# Shaping an antibody against a BolA family regulator

Our target is a BolA family transcriptional regulator from Pseudomonadota, possibly a single domain of it. The site is a largely helical surface mixing charged and aromatic side chains, and our binder is an antibody Fv.

The target sequence: MIKVSLQDRIVQGLRDIYTPLFLEVVNDSEQHRGHKGMEGRKMAVGKLETHFTITLVCDAFRNLTRIQRHRHFYDILSKILEKKTYSEIHALSLRLVSPEEFERNL

The starting antibody: VH: EVKLVESGGGLVQPGGSLKLSCAASGITFNNNFMSWVRQTPEKRLEWVAYIMQNDDDKYYPDTVKGRFTISRDNAKNSLYLQMSSLRSEDTAMYYCARSRPEEPFSFGLDVWGAGTTVTVSS VL: DIQMTQSPSSLSASLGGKVTITCKASQDISNYLAWYQHKPGKGPRLLIQYASKLAPDIPSRFTGSGSGRDYSFSISNLEPEDIAIYYCLQFWDSSTFGGGTQLEIK

Predicted starting complex, target first:
């Protein structure tokens, strides 16, 4: 049985919920700096899918503040991944923007 | 058992500075979002600062923005509040508190410390 | 900022009775509302989150309800240990507490 990666589950779940104009999910667990928990945790998991950078561009964010966007995003992510799987994520770097904001910041 | 313990409160003159600390135990500190909340002498609760898993995502109300800095050291399971340009209105009991983003709809602050007192007075 | 208007500011009730406290938000907060109990010398204690979800280890005699801008909190079968100040908190955008309600028991 082929197991779907944590990254693939995040991508699929976010596409299903947000119908984004643009979505990028990058696994940067081995490239992170200053996150001290990572050096000691390899033995428990066996795979390094603990740090992600996510850019999500969707219409739903036009009417939300930055705090509202991240709270909604975390509520959705915790539903997509179930509690056990979600707890494997140690850090997220998020860019949650509207299409207009994305176009102006290119 | 989860425990948060604040320290660093005291008496300080207006315009002064103070750094509060919060030591966490019994939690996976890295996964938690952390807040500072204060209770004024009038018994009103006010959110003061909020930080996600790392130092890059910090939020403040306008009343303290530019004067207060929240930070965390995940290796030491510690949360900090650097306060500067203190005013008499900053006199309060300061609490640290946490929320767990991995639980749906659980951004309510579910664990609090007992607080540390800051008095800003001439 | 989202303002929270909590009523009443104080209550007096008999043991075994029931009390109800309300909070009204200045805008729709989509059930992102929690209720806290605060006693002298301790930190606040979470009772209810997401308007009606009972926190772990909290007795079911504490209940919450409401939606949109209008939220209610009730304590049934009042006990002496219920003497405290009660607060609502919106956490839809930033965080804003209600003004608090002091509960006295005769």
């Amino acid at each position: 049985m082929i197991k779907v990666s944590l990254q693939d589950r995040i991508v699929q779940g976010l596409r299903d919920i947000y119908t984004p104009l643009f979505l990028e999910v990058v696994n940067d667990s081995e490239q992170h700096r200053g996150h001290k928990g990572m050096e000691g945790r390899k033995m428990a998991v066996g795979k390094l899918e603990t740090h992600f950078t996510i850019t999500l561009v969707c219409d739903a964010f036009r009417n939300l503040t930055r705090i509202q966007r991240h709270r909604h995003f975390y509520d959705i992510l915790s539903k997509i991944l179930e509690k056990k799987t979600y707890s494997e994520i140690h850090a997220l770097s998020l860019r949650l923007v509207s299409p207009e904001e994305f176009e102006r910041n290119l | 058992e989860v425990k948060l313990v604040e320290s660093g409160g005291g008496l300080v003159q207006p315009g002064g500075s103070l750094k509060l600390s919060c030591a966490a135990s019994g939690i996976t500190f890295n996964n938690n979002f952390m807040s500072w909340v204060r209770q004024t002498p009038e018994k009103r609760l006010e959110w003061v600062a909020y930080i996600m898993q790392n130092d890059d995502d910090k939020y403040y109300p306008d009343t303290v923005k530019g004067r207060f800095t929240i930070s965390r050291d995940n290796a030491k399971n510690s949360l900090y509040l650097q306060m500067s340009s203190l005013r008499s209105e900053d006199t309060a009991m300061y609490y640290c508190a946490r929320s767990r983003p991995e639980e749906p709809f659980s951004f309510g602050l579910d664990v609090w410390g007992a607080g540390t007192t800051v008095t800003v007075s001439s | 900022d989202i303002q929270m208007t909590q009523s009443p500011s104080s209550l007096s009730a008999s043991l075994g009775g029931k009390v109800t406290i309300t909070c009204k938000a200045s805008q729709d907060i989509s059930n992102y509302l929690a209720w806290y109990q605060h006693k002298p010398g301790k930190g606040p204690r979470l009772l209810i989150q997401y308007a009606s979800k009972l926190a772990p280890d909290i007795p079911s005699r504490f209940t919450g309800s409401g939606s949109g801008r209008d939220y209610s909190f009730s304590i049934s079968n009042l006990e002496p240990e219920d003497i405290a100040i009660y607060y609502c908190l919106q956490f839809w955008d930033s965080s804003t507490f209600g003004g608090g309600t002091q509960l006295e028991i005769k």

Numbering runs sequentially along each chain. Every structure and outcome here is computed, and none has been checked by experiment. A script chooses the replacements, and we compare each candidate with the parent sequence, the best design up to that point.

## Heavy-chain N31Q and F107Q

We begin with heavy-chain N31, which grazes target S87, I89 and H90, and heavy-chain F107, which rests against target R71, Y74 and D75. Both become glutamine.

Predicted binding is greatly improved, and this becomes the parent sequence. Heavy-chain Q31 hydrogen-bonds to the target S87 backbone, and heavy-chain Q107 to target D75 and the R71 backbone. An amide plausibly suits this charged patch better than a phenyl ring, though we cannot divide the credit.

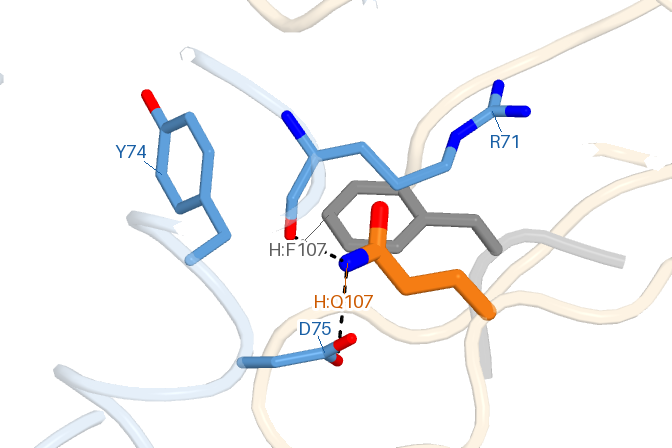
Heavy-chain F107Q beside target R71, Y74 and D75, with the old side chain gray, the new one orange and the target's residues blue. Throughout, dashed lines are the polar contacts of just the one model drawn; the text goes by what most predictions agree on, which may be fewer bonds.

## Heavy-chain Y59Q and Q107L

Heavy-chain Y59 hydrogen-bonds to target R66 and touches I67, while heavy-chain Q107 holds target R71 and D75. They become glutamine and leucine.

The predicted effect is strongly negative, so we keep the parent sequence. No reliable binding arrangement emerges. Leucine cannot make the amide's hydrogen bonds, but losing the tyrosine may matter too.

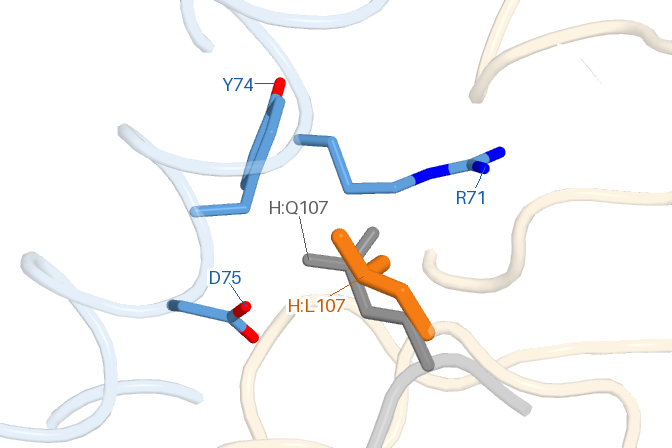
Heavy-chain Q107L, overlaid on the parent's pose, near target R71, Y74 and D75.

## Light-chain S94E

Light-chain S94 only brushes target I67 and R71. Suppose we make it glutamate.

This is predicted to strengthen binding, and we carry it forward. The glutamate hardly reaches target I67, although neighboring light-chain D93 gains a hydrogen bond to target Q68. Negative charge may suit this arginine-rich helix, but direct contacts don't explain the gain.

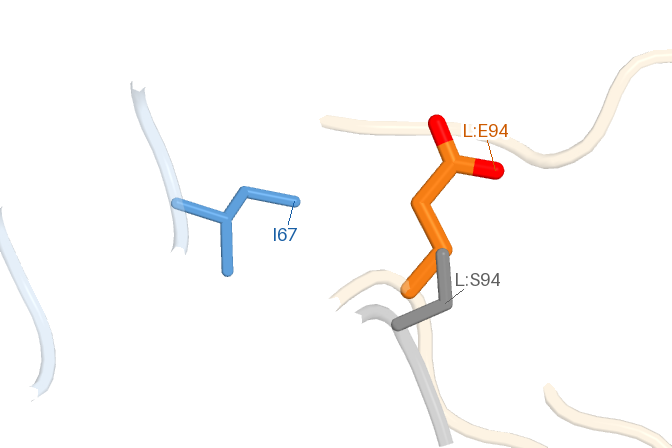
Light-chain S94E near target I67.

## Heavy-chain S99V and Q107F, light-chain I29V and E94S

Heavy-chain S99 and light-chain I29, neither in steady contact, become valine. Heavy-chain Q107, bonded to target R71 and D75, and light-chain E94, near target I67, revert to their starting residues.

Predicted binding is sharply reduced, and the candidate is dropped. Its placement on the target is uncertain. The reversions are plausible causes, though the valines could also disturb their loops.

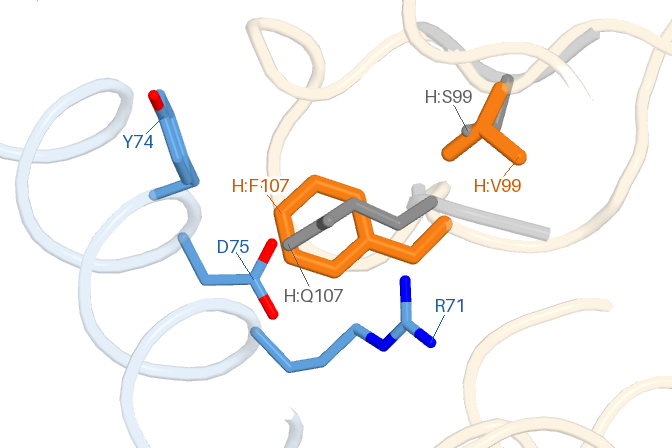
Heavy-chain Q107F and S99V, overlaid on the parent's pose, with target R71, Y74 and D75.

## Heavy-chain S99D

Now heavy-chain S99, with no lasting target contact, changes alone to aspartate.

The replacement is predicted to be very harmful, and serine stays. Aspartate forms a salt bridge with target R71, but the antibody shifts, losing hydrogen bonds to target R66 and the S87 backbone. One attractive charge pair apparently cannot pay for disturbing the surrounding fit.

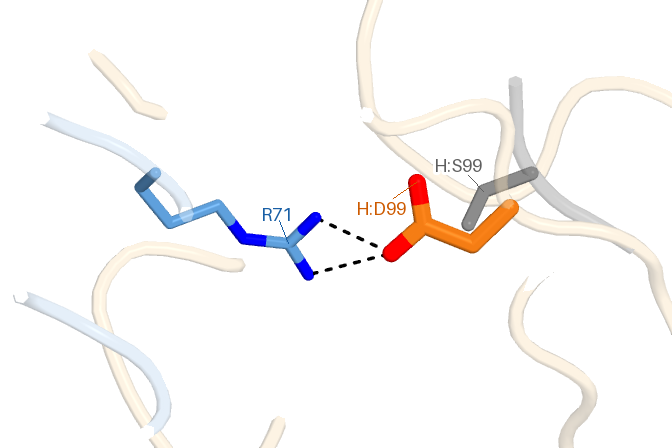
Heavy-chain S99D and target R71, with the parent overlaid on the new pose.

## Heavy-chain Q53F, E102N and F105R, light-chain W92S

On the heavy chain, Q53 grazes target Y74 and L92, E102 touches target Y86, and F105 meets target D75. Light-chain W92 covers target L64 and Q68. They become phenylalanine, asparagine, arginine and serine, respectively.

Together they are predicted to weaken binding greatly, and none is kept. Heavy-chain F53 meets target Y74, but heavy-chain R105 finds no salt bridge, and light-chain S92 scarcely reaches the helix. Losing tryptophan's broad surface is one likely cost.

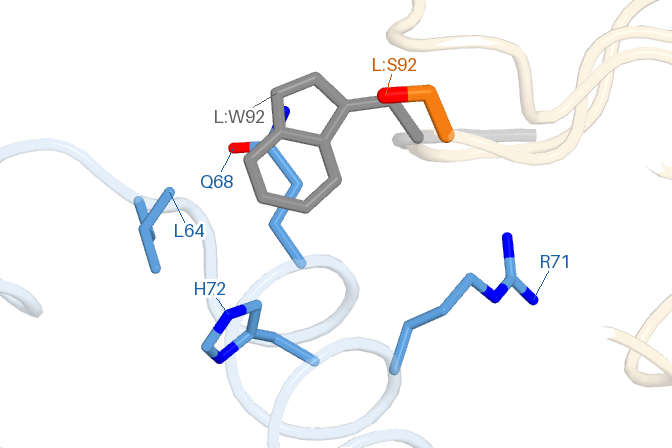
Light-chain W92S with target L64, Q68, R71 and H72.

## Heavy-chain E102Y and F105S, light-chain S30K and F91Y

Heavy-chain E102, against target Y86, becomes tyrosine, and heavy-chain F105, against target D75, becomes serine. Light-chain S30, without steady contact, becomes lysine, and light-chain F91, whose backbone bonds to target R71, becomes tyrosine.

The predicted effect is positive, giving us a new parent sequence. The pose shifts, and heavy-chain Y102 nestles among target Y74, I89, H90, A91 and L92, hydrogen-bonding to the L92 backbone. Light-chain Y91 adds packing against target R71, while the new serine and lysine touch little or nothing. Filling that largely nonpolar pocket looks useful, but these changes come as a group.

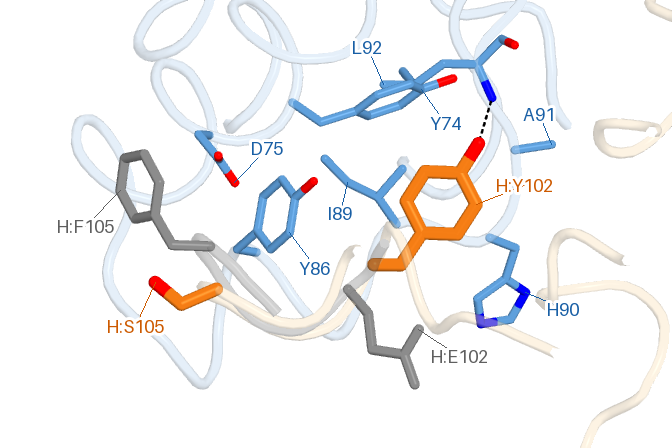
Heavy-chain E102Y and F105S near target Y74, D75, Y86 and I89 through L92, with the parent overlaid on the new pose.

## Heavy-chain Y59K and Y102L, light-chain D93V and E94K

Heavy-chain Y59, bonded to target R66, and light-chain E94, near target I67, become lysine. Heavy-chain Y102 in the pocket becomes leucine, and light-chain D93, bonded to target T65 and Q68, becomes valine.

Predicted binding falls steeply, and the parent sequence stands. There is no dependable pose to inspect. Lost hydrogen bonds and added positive charge near the target's arginines could both contribute.

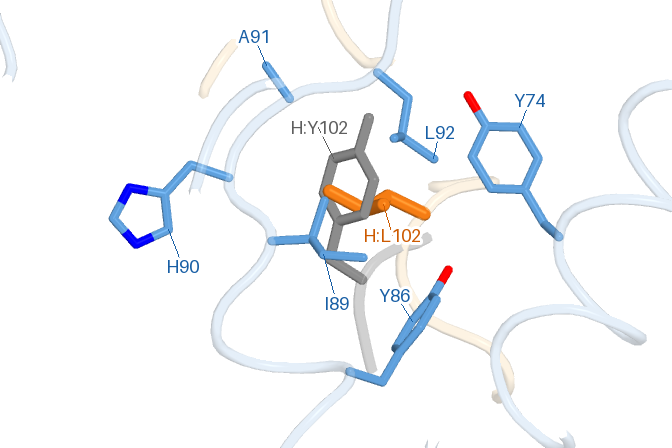
Heavy-chain Y102L with target Y74, Y86 and I89 through L92.

## Heavy-chain Y102A

Here alanine alone replaces heavy-chain Y102, which spans target Y74 and I89 through L92.

The predicted effect is strongly negative, so tyrosine remains. Alanine touches only target Y86, giving up the pocket and the backbone hydrogen bond. This isolates the tyrosine as important to the modelled interface.

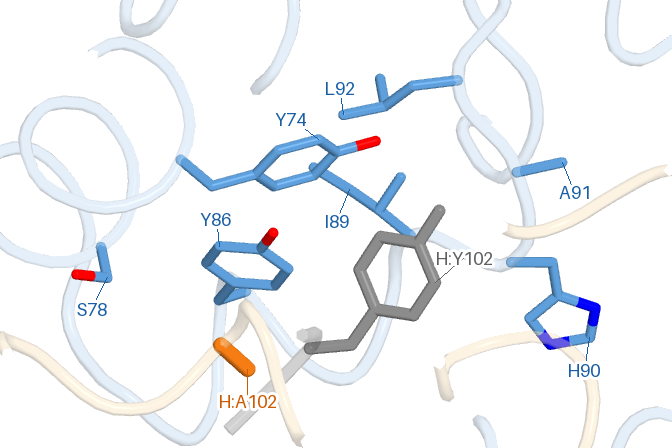
Heavy-chain Y102A with target Y74, S78, Y86 and I89 through L92.

## Heavy-chain P101T, S105D and Q107R, light-chain Y32G

Heavy-chain P101 meets target Y74 and Y86, and heavy-chain S105 skims target D75 and S78. Heavy-chain Q107 and light-chain Y32 both grip target R71 and D75. In go threonine, aspartate, arginine and glycine, respectively.

This combination is predicted to be very harmful and is set aside. The pose moves. Heavy-chain R107 forms a salt bridge with target D75, but heavy-chain D105 brings like charge nearby, and light-chain G32 loses contact. Dismantling the network around target R71 probably outweighs the bridge.

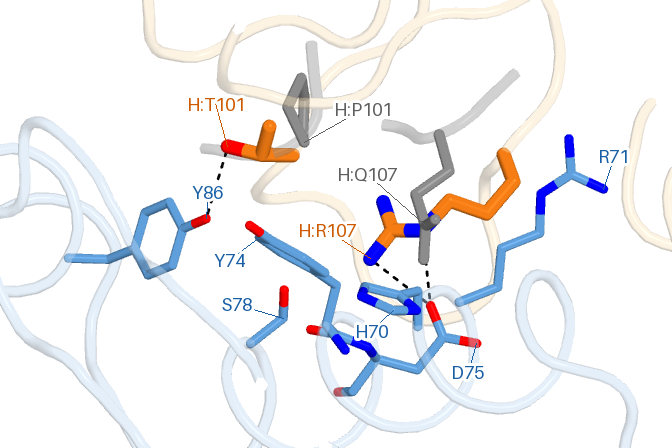
Heavy-chain Q107R and P101T with target H70, R71, Y74, D75, S78 and Y86.

## Heavy-chain D57S and Y102F, light-chain Y91K and D93N

Heavy-chain D57, salt-bridged to target R66, becomes serine, and pocket-filling heavy-chain Y102 becomes phenylalanine. Light-chain Y91, against target R71, becomes lysine, and light-chain D93, bonded to target T65 and Q68, becomes asparagine.

Predicted binding is much reduced, and we retain the parent sequence. The salt bridge disappears, and phenylalanine fills the pocket without bonding to target L92. Lysine puts positive charge beside target R71, which loses several hydrogen bonds. Any of these could hurt.

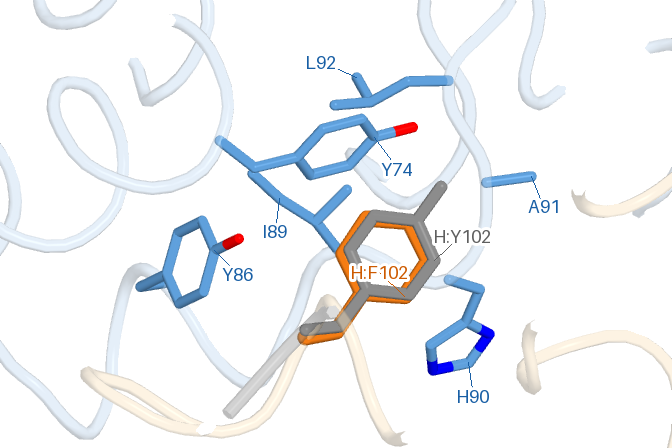
Heavy-chain Y102F with target Y74, Y86 and I89 through L92.

## Heavy-chain P101S and Y102F

Heavy-chain P101 rests on target Y74 and bonds through its backbone to Y86, while heavy-chain Y102 bonds to the target L92 backbone. We substitute serine and phenylalanine.

The pair is predicted to weaken binding severely and is discarded. Serine hardly meets target Y74, and phenylalanine loses target H90, A91 and the L92 hydrogen bond. Proline's rigidity and tyrosine's hydroxyl may both help position this loop.

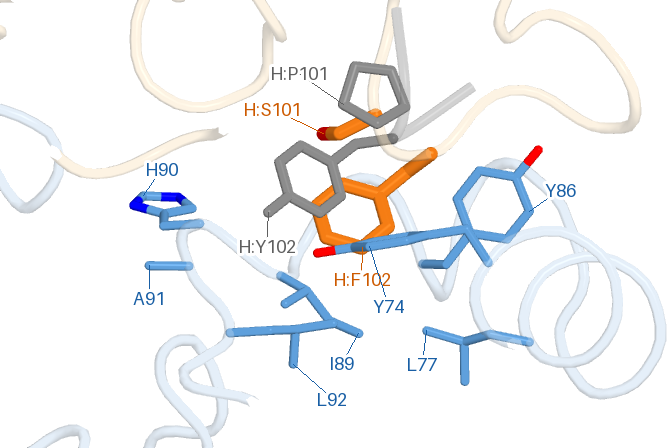
Heavy-chain Y102F and P101S with target Y74, L77, Y86 and I89 through L92.

## Light-chain D93N

Light-chain D93 hydrogen-bonds to target T65 and Q68. This time asparagine arrives alone.

Predicted binding is essentially unchanged, and the parent sequence keeps aspartate. Asparagine still touches both residues and bonds to target T65, suggesting that the charge and the Q68 bond are dispensable.

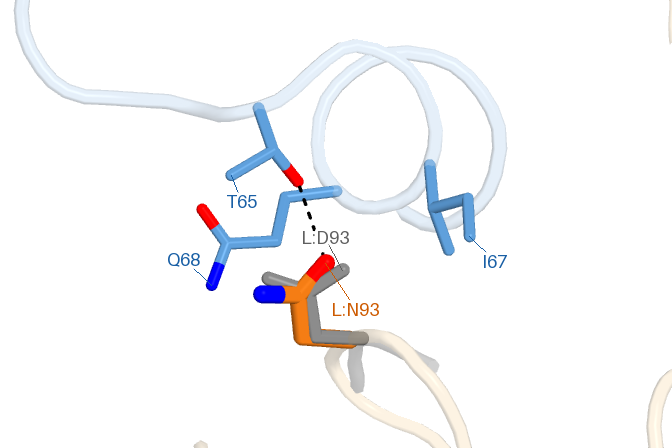
Light-chain D93N with target T65, I67 and Q68.

## Heavy-chain F33Y, light-chain E94R

Heavy-chain F33, against target Y74, gains a hydroxyl, and light-chain E94, just reaching target I67, becomes arginine.

The predicted effect is heavily negative, and neither is retained. The tyrosine adds hydrogen bonds to target H70 and Y74, while the arginine remains peripheral, so contacts don't explain the loss. Charge reversal near a positive helix is a possible cause.

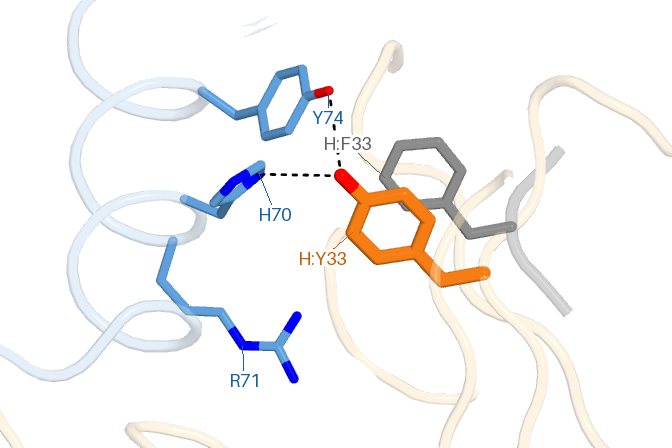
Heavy-chain F33Y with target H70, R71 and Y74.

## Heavy-chain Y102I

Now isoleucine replaces heavy-chain Y102 in the pocket between target Y74 and L92.

Predicted binding is reduced, and we keep tyrosine. Isoleucine touches target Y74, Y86 and I89 but misses H90 through L92. The loss is smaller than with alanine, suggesting that nonpolar bulk does part of the job.

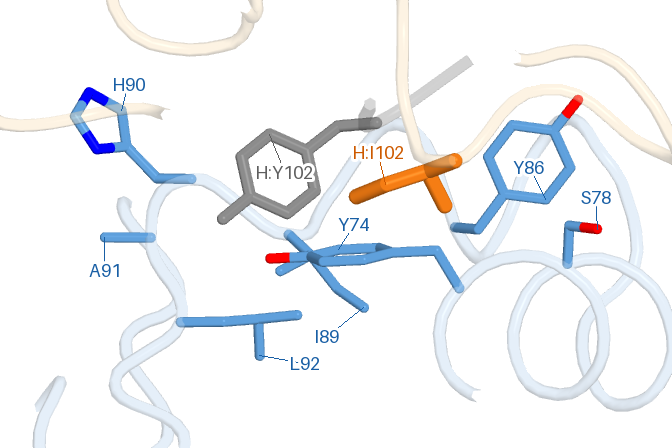
Heavy-chain Y102I with target Y74, S78, Y86 and I89 through L92.

## Heavy-chain Y102W and S105G

Heavy-chain Y102, reaching the target L92 backbone, grows to tryptophan, while heavy-chain S105, skimming target D75 and S78, shrinks to glycine.

This is predicted to be very harmful, leaving the parent sequence in place. Tryptophan spreads toward target L77, S78 and Y86, losing H90, A91 and the L92 hydrogen bond. Glycine's backbone bonds to target D75. The larger ring may fit poorly, or glycine may loosen the loop.

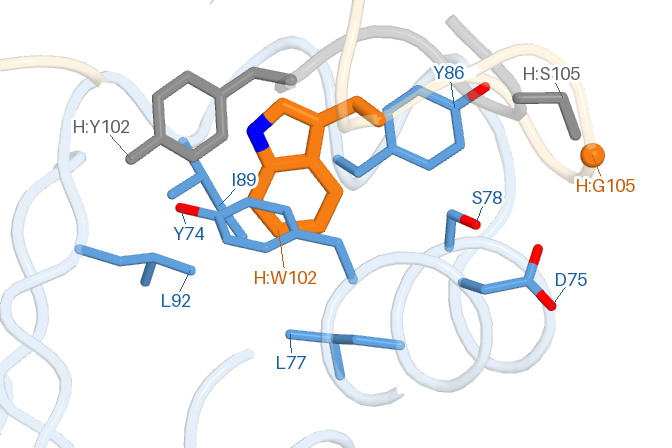
Heavy-chain Y102W and S105G with target Y74, D75, L77, S78, Y86, I89 and L92.

## What this target wants

Our best design carries heavy-chain N31Q, E102Y, F105S and F107Q with light-chain S30K, F91Y and S94E. Its interface is confidently modelled, and its predicted binding is greatly improved over the start.

Its sequence: VH: EVKLVESGGGLVQPGGSLKLSCAASGITFNQNFMSWVRQTPEKRLEWVAYIMQNDDDKYYPDTVKGRFTISRDNAKNSLYLQMSSLRSEDTAMYYCARSRPYEPSSQGLDVWGAGTTVTVSS VL: DIQMTQSPSSLSASLGGKVTITCKASQDIKNYLAWYQHKPGKGPRLLIQYASKLAPDIPSRFTGSGSGRDYSFSISNLEPEDIAIYYCLQYWDESTFGGGTQLEIK

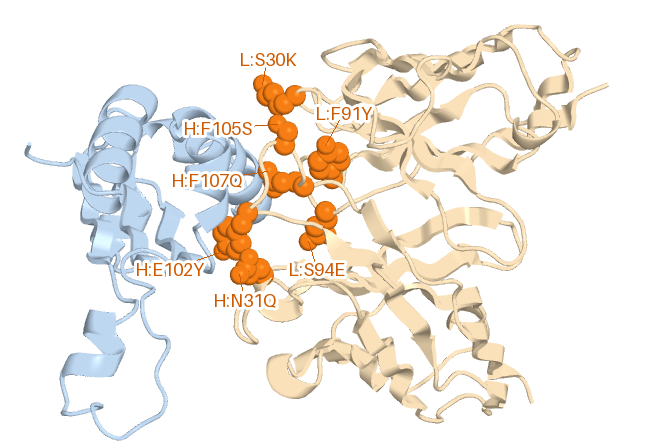
The final complex, with the target pale blue, the binder pale orange and side chains that differ from the start as orange spheres.

The predictions favor tyrosine at heavy-chain 102, filling the pocket by target Y74 and reaching the L92 backbone, with proline beside it at 101. Around target R71 and D75, they favor neutral hydrogen-bonding side chains: heavy-chain Q107, supported by heavy-chain Y50 and light-chain Y32 and Y50.

Toward target L64 through Q68, the favored design offers heavy-chain D57 and Y59 for R66, broad packing from light-chain W92, and aspartate or asparagine at light-chain 93. Glutamate is preferred at light-chain 94. Most of these preferences rest on grouped replacements, so they remain tentative.

The predictions argue against shrinking heavy-chain Y102 and, less directly, against adding positive charge near target R66 and R71. They also caution against gaining a salt bridge at the expense of the surrounding fit.